Designing a Helical Minibinder Against a YlbF Family Regulator

How can a small helical protein hold a surface that is greasy in the middle and charged around the edge? The target is a bacterial YlbF family regulator, possibly only one domain of it. The binder is a 94-residue minibinder. Greasy side chains must fill the middle without leaving charge buried there, while polar ones answer the rim. Everything said here about structure and binding is computed; none of it has been measured in a laboratory.

Target sequence: MPGRAGLAPRCSADGASEETVTDGTIKEGEALKAAREFAEALAETEEYQAFERAQVALQRDGAAQEAIRAFQERQQALGWELRFGIASDEDRAALQQLERAMLAVPSVQAYLEAQERLSRLCGELATLISETIGLSFVAGCGPGCACG
Starting binder sequence: VSREEIEETADLLLEAAGSPEDRELVRSAIERMFDVLEETEDASPRERRRALRELRVLATFDFLAFPSSPDRSERFRLFYLLDQFADLAEALVD

Computed backbone of the complex, before any changes:
């Protein structure tokens, strides 16, 4: 299966000599080290740990798992009808009711609340990074944005 | 944990993405996860788990710092499946 080499940020050739390692020329390595340290620090925040605890609680909640499964199974059964725009209004309403039931489960709500708190922290960190390096993260153009 | 389970979860993840933008982000995250698995194929299981965890934390940052939609249901479903996919990948390296 070809086409995954694009994720390799480094060339397949390590044409960089040992000179990039021996001196102040390891600035690329320092940036990667800082990114790793950032990930470690983020993982230690209360917000990230609360998000992880909410994920575990969600996985252990049988009512949540049943509600998620019911929604996913109905969505999958309607996949072709939704894709071709031929799902009836009744089918769409039933799927929406399963969606609302899933979101009403307390452990799902707790997961979303923890996610929202972590999202505020991540947004603040992204803003700080943008201002520090003089780049602008245009709202809606980052990962997951709807750029038109 | 089998390759098939991971691929099934990846398919569900792509279905959960309601917009072309979210599908591309999901596809990229899946590709990066597999690339880490390949790049660390000769590494110890501990090193592989660390690399996967670092990617998971940074991917979570990417998705949450720039939310594409305020739709709580879409975000919930997407992250639920991303977490499942990451859990399966970590289990695979054990």
């Amino acid at each position: 299966m070809p086409g995954r080499a694009g994720l390799a940020p480094r060339c397949s050739a390590d044409g960089a000599s040992e000179e990039t390692v021996t001196d102040g020329t390891i600035k690329e390595g320092e940036a990667l080290k800082a990114a790793r340290e950032f990930a470690e620090a983020l993982a230690e925040t209360e917000e990230y740990q609360a998000f992880e605890r909410a994920q575990v609680a969600l996985q252990r909640d049988g009512a949540a798992q049943e509600a998620i499964r019911a929604f996913q199974e109905r969505q999958q059964a309607l996949g072709w009808e939704l894709r071709f725009g031929i799902a009836s209004d009744e089918d769409r309403a039933a799927l929406q009711q399963l969606e609302r039931a899933m979101l009403a489960v307390p452990s799902v709500q707790a997961y979303l609340e923890a996610q929202e708190r972590l999202s505020r922290l991540c947004g603040e960190l992204a803003t700080l990074i943008s201002e520090t390096i003089g780049l602008s993260f245009v709202a809606g153009c980052g990962p997951g944005c709807a750029c038109g | 944990v089998s390759r098939e389970e991971i691929e099934e979860t990846a398919d569900l993840l792509l279905e959960a993405a309601g917009s072309p933008e979210d599908r591309e982000l999901v596809r990229s995250a899946i590709e990066r996860m597999f690339d880490v698995l390949e790049e660390t194929e000769d590494a110890s299981p501990r090193e592989r788990r660390r690399a996967l965890r670092e990617l998971r934390v940074l991917a979570t940052f990417d998705f949450l710092a720039f939310p594409s939609s305020p739709d709580r249901s879409e975000r919930f479903r997407l992250f639920y499946l991303l977490d499942q996919f990451a859990d399966l990948a970590e289990a695979l390296v054990d």

On the target, F38, L42, C122, L125 and A126 form one greasy patch, and L58, I68, M102, V108 and L112 form another. Charged R36, E52, E99 and E116 lie around them. The binder answers with helices 3 and 4. Each candidate below carries two replacements made on the baseline, the best design so far. A candidate predicted to be better becomes the new baseline; otherwise the baseline stays.

Problem: In binder helix 4, F76H and R77Y are made together. Does a smaller, more polar ring at 76 work beside an uncharged one at 77?

Solution: The pair is predicted to be deleterious. Binder F76 packs on seven target residues, among them L58, I68, M102 and L112, and H76 keeps only L112. R77 gives up its salt bridge with target E99, and Y77 packs on Q72 instead. The likely reason is a polar ring in a greasy pocket, a lost charge pair, or both.

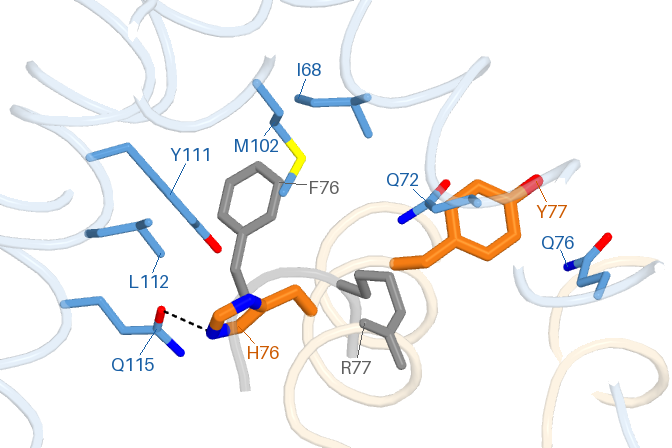
Binder F76H and R77Y, old side chains gray and new ones orange, near target I68, M102, Y111 and L112 in blue. Only one of the repeated predictions is pictured each time, with dashes for its possible hydrogen bonds; a bond that most other predictions lack is treated as absent in the text.

Problem: R56V in helix 3 is joined by S73K in helix 4. What follows when one positive charge leaves and another arrives?

Solution: Predicted affinity decreases. R56 only grazes target Y48 and Q55, and V56 still grazes Y48. At 73, the serine's hydrogen bond to target E99 becomes a lysine salt bridge with the same residue. That looks like a fair exchange, but the whole binder shifts in its modelled pose and R72, F76 and R77 each lose a packing contact. The contacts do not show which replacement is responsible.

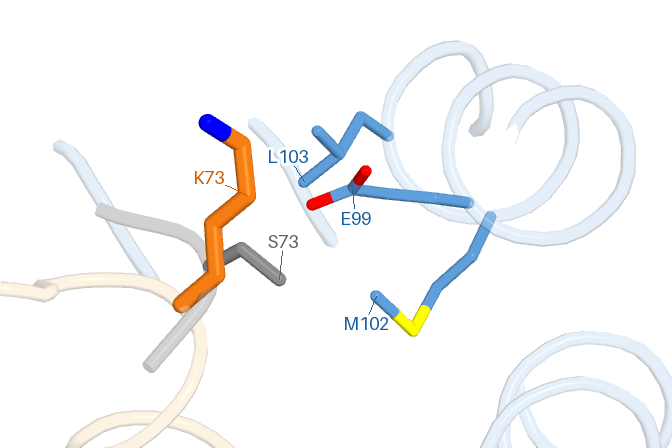
Binder S73K near target E99, M102 and L103.

Problem: Two helix 3 positions change at once, L58D and A65S. Can this face take more polarity?

Solution: The candidate is predicted to be neutral, so the baseline is kept. L58 packs on target F38 and A39, whereas D58 just brushes A39. S65 stays against C122, as A65 does, and nearby F66 loses A126. The contacts lost would suggest a penalty, and they do not explain why none is predicted.

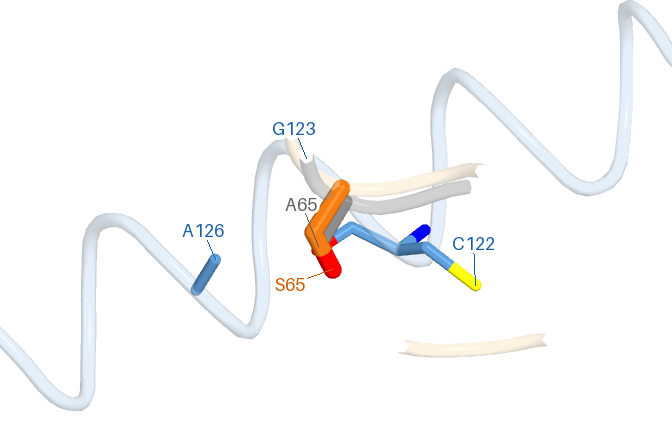
Binder A65S near target C122, G123 and A126.

Problem: E24R lies in helix 2 and F79S in helix 4. Is a large aromatic ring at 79 worth more than a small hydroxyl?

Solution: This pair is predicted to stabilize the complex, and both replacements enter the baseline. Residue 24 has no steady contact with the target before or after. F79 packs on target Y111 and Q115; S79 still packs on Y111 and hydrogen-bonds to both. A small polar side chain probably suits these polar groups better, though E24R could contribute through charge at longer range.

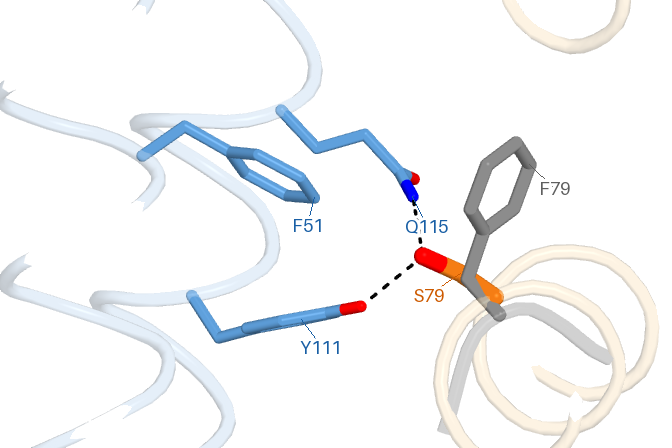
Binder F79S near target F51, Y111 and Q115.

Problem: E21S in helix 2 comes with F61R in helix 3. Can position 61 carry a positive charge?

Solution: The complex is predicted to be strongly destabilized. F61 packs on target F38, L42, C122, L125 and A126, and R61 keeps only F38 and L42. Residue 21 has no steady target contact in either form. Burying a charge among greasy neighbors is the likeliest cause, although E21S is not tested alone.

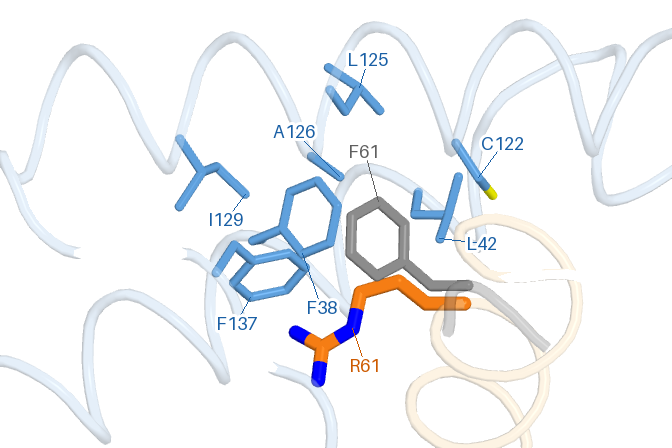
Binder F61R near target F38, L42, C122, L125 and A126.

Problem: In helix 4, R75Y adds a ring while Y80F removes a hydroxyl. How does the exchange balance?

Solution: It is computed to be unfavorable. Y75 packs on target Q115, which R75 only grazes. F80 still packs on L58 and I68, but the hydrogen bond from Y80 to target Q65 is gone, and S79 no longer packs on Y111. The missing hydroxyl may leave Q65 poorly satisfied; the share owed to R75Y is unknown.

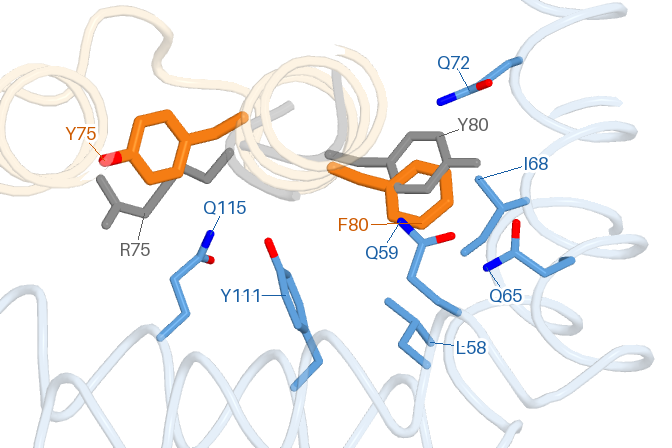
Binder Y80F and R75Y near target L58, Q65, I68, Y111 and Q115.

Problem: V57Q puts an amide in helix 3, and S73I puts a greasy side chain in helix 4. Does either surface welcome the change?

Solution: Together they are predicted to be deleterious. V57 packs on target A39, L42 and Y48; Q57 loses L42 and reaches A43. I73 packs on F71, E99 and L103 but cannot make the serine's hydrogen bond to E99. Both replacements plausibly mismatch polarity, one in each direction, and the result does not divide the cost.

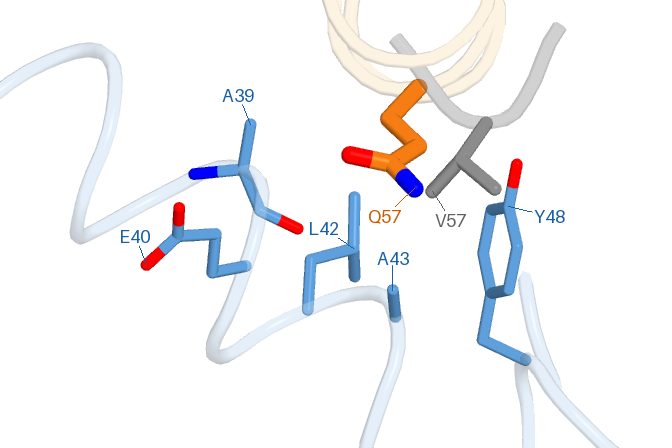
Binder V57Q near target A39, L42, A43 and Y48.

Problem: F61M in helix 3 is paired with S79N in helix 4. Can a flexible greasy chain stand in for the phenylalanine ring, and an amide for the serine?

Solution: Predicted affinity decreases. M61 touches the same five target residues as F61, so the contact list offers no fault there. N79 packs on target Y111 and Q115 but makes neither of the hydrogen bonds that S79 makes to them. Those lost bonds may account for some of the drop.

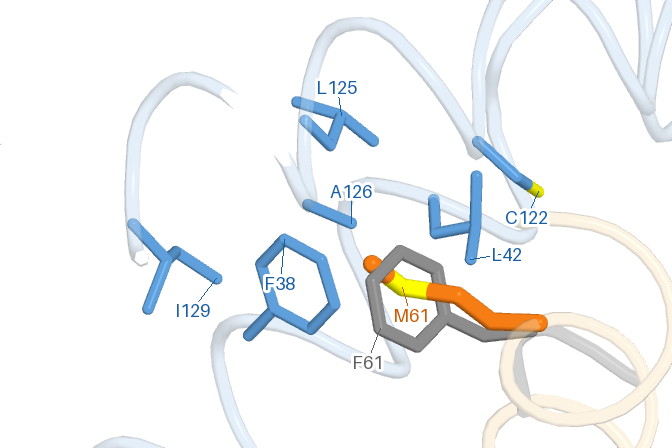
Binder F61M near target F38, L42, C122, L125 and A126.

Problem: T60V in helix 3 is made with R72P in helix 4. Is a greasier residue 60 useful beside a proline at 72?

Solution: The candidate is predicted to destabilize the complex. V60 keeps target Y48 and adds F51, which looks like a gain. R72 only grazes L112, and P72 has no steady contact. Elsewhere R56 gains a hydrogen bond to target Q55 while D83 loses its own. These small exchanges do not explain the result.

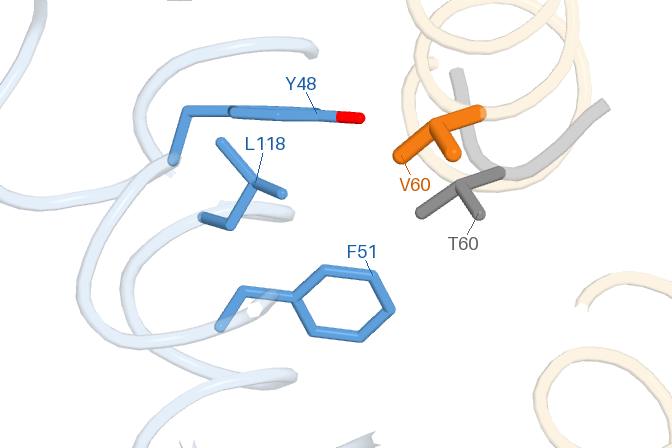
Binder T60V near target Y48, F51 and L118.

Problem: Neighboring positions on helix 3 change together, F61L and A65M. Can a smaller residue 61 be offset by a larger residue 65?

Solution: No: the pair is computed to be highly unfavorable. L61 keeps target F38, L42 and C122 but loses L125 and A126. M65 moves from C122 to A126, while L58 loses F38 and F66 loses A126. Perhaps the longer methionine crowds its neighbors and leucine fills less space than the ring, but the two effects cannot be separated.

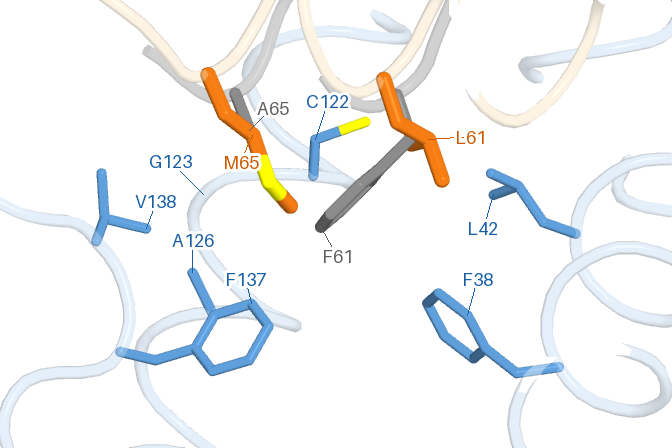
Binder F61L and A65M near target F38, L42, C122 and A126.

Problem: L58A trims one helix 3 side chain while F61M replaces another. How much does the greasy face depend on them?

Solution: The change is predicted to be deleterious. A58 has no steady contact, so packing on target F38 and A39 disappears. M61 again keeps all five contacts of F61, and R72 gains a salt bridge with target E116. Lost greasy surface at 58 is a reasonable suspect, but F61M may also contribute.

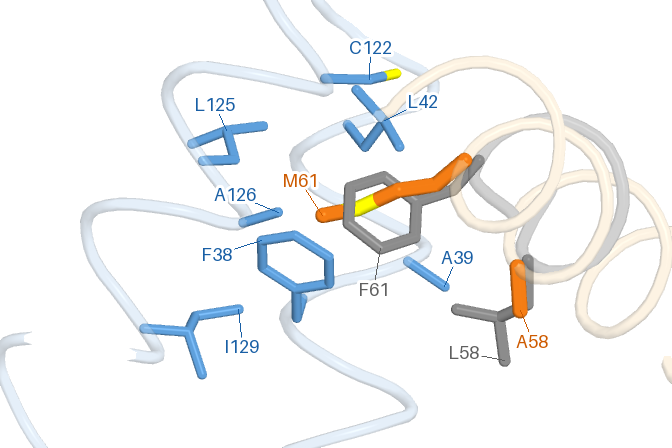
Binder F61M and L58A near target F38, A39, L42, C122 and A126.

Problem: V57I enlarges a helix 3 side chain, and P67M alters a loop. Is there room for more grease at 57?

Solution: The pair is predicted to be beneficial, and both replacements join the baseline. I57 keeps target A39, L42 and Y48 and adds A43. Residue 67 has no steady target contact in either form. Elsewhere, R72 gains a salt bridge with E116 and the backbone of R75 a hydrogen bond to Q115. The fuller greasy side chain probably helps, though P67M is not ruled out.

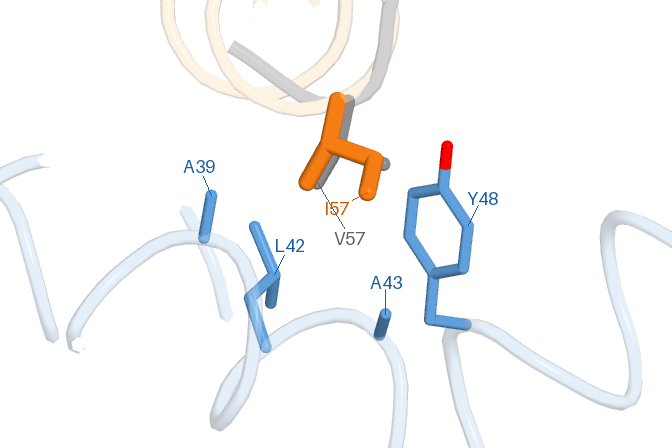
Binder V57I near target A39, L42, A43 and Y48.

Problem: L64I in helix 3 only moves a branch, while S73Y in helix 4 adds a large ring. Are these gentle changes?

Solution: Far from it: a large drop in affinity is predicted. I64 packs on the same target residues, Q115, L118, S119 and C122, but the hydrogen bond from the backbone of residue 64 to S119 is lost. Y73 packs on E99, M102 and L103 without the serine's hydrogen bond to E99, and R77 loses M102. Two lost polar contacts may contribute, in unknown shares.

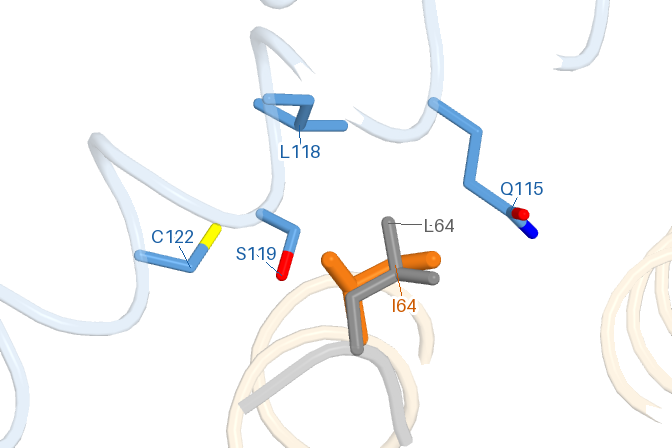
Binder L64I near target Q115, L118, S119 and C122.

Problem: Also on helix 3, E54L removes a negative charge and L64K adds a positive one. Can the interface absorb both?

Solution: The candidate is predicted to be severely deleterious, and the model gives no trustworthy placement for it, so its new contacts cannot be read. In the baseline, E54 forms a salt bridge with target R36, and L64 packs on Q115, L118, S119 and C122. Losing the first charge and burying the second are both plausible causes.

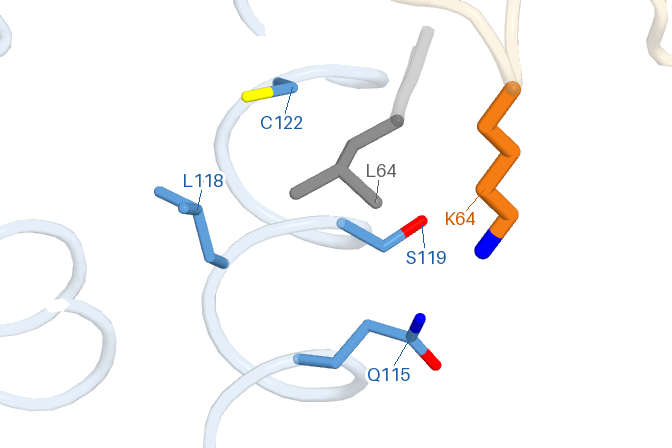
Binder L64K, laid onto the earlier design's pose, near target Q115, L118, S119 and C122.

Problem: E21N in helix 2 and D83N in helix 4 each turn an acid into an amide. Does the negative charge matter?

Solution: Hardly, by this prediction: the pair is neutral, and the baseline stays. Residue 21 has no steady target contact either way. N83 keeps the hydrogen bonds of D83 to target Q55 and Y111 and adds packing on F51. An amide can still hydrogen-bond, which probably explains the tolerance.

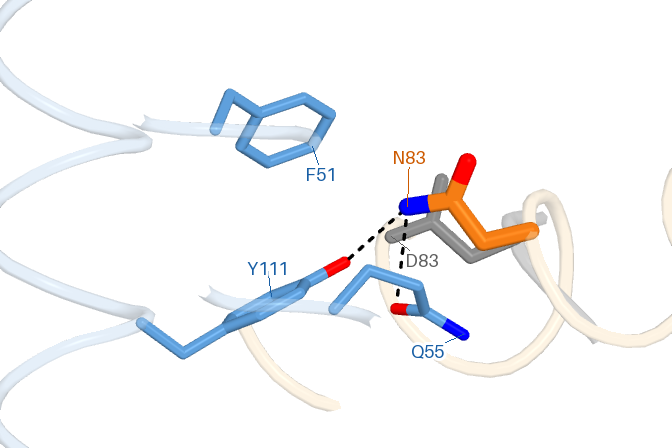
Binder D83N near target F51, Q55 and Y111.

The best design is therefore the last baseline, which carries E24R, F79S, V57I and P67M and is predicted to bind better than the start.

Final binder sequence: VSREEIEETADLLLEAAGSPEDRRLVRSAIERMFDVLEETEDASPRERRRALRELRILATFDFLAFMSSPDRSERFRLSYLLDQFADLAEALVD

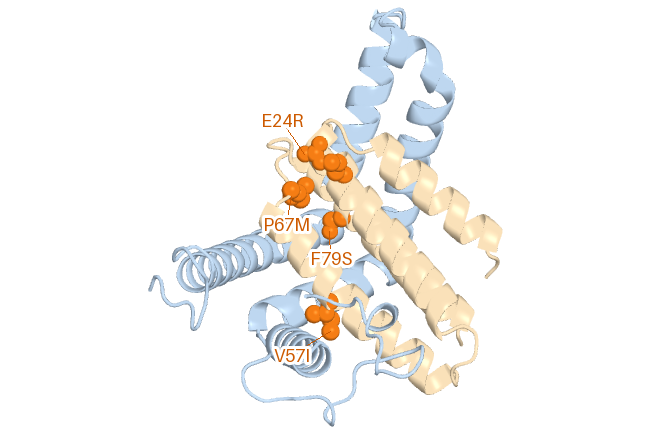
The whole final complex, target pale blue and binder pale orange, with side chains that differ from the start as orange spheres.

What does this target want from a binder? The predictions favor a greasy helix 3 face. Position 61 favors phenylalanine: arginine, leucine and methionine all fare worse, always with a partner replacement. Position 64 favors leucine, and position 57 a branched greasy chain, with isoleucine ahead of valine and glutamine behind, again in pairs. Position 58 is less clear, since aspartate is neutral in one pair and alanine worse in another.

On helix 4, F76 fills the second greasy patch, and Y80 combines packing with a hydrogen bond to target Q65. Small hydroxyls appear to suit 73, facing E99, and 79, facing Y111 and Q115. Position 83 seems to need hydrogen bonding more than charge. Around the rim, opposite charges are worth keeping: binder E54 with target R36, R53 with E52, R77 with E99, and R72 and R75 with E116. The predictions advise against charge at 61 or 64, and against bulk at 65 or 73, though paired replacements leave each single effect uncertain.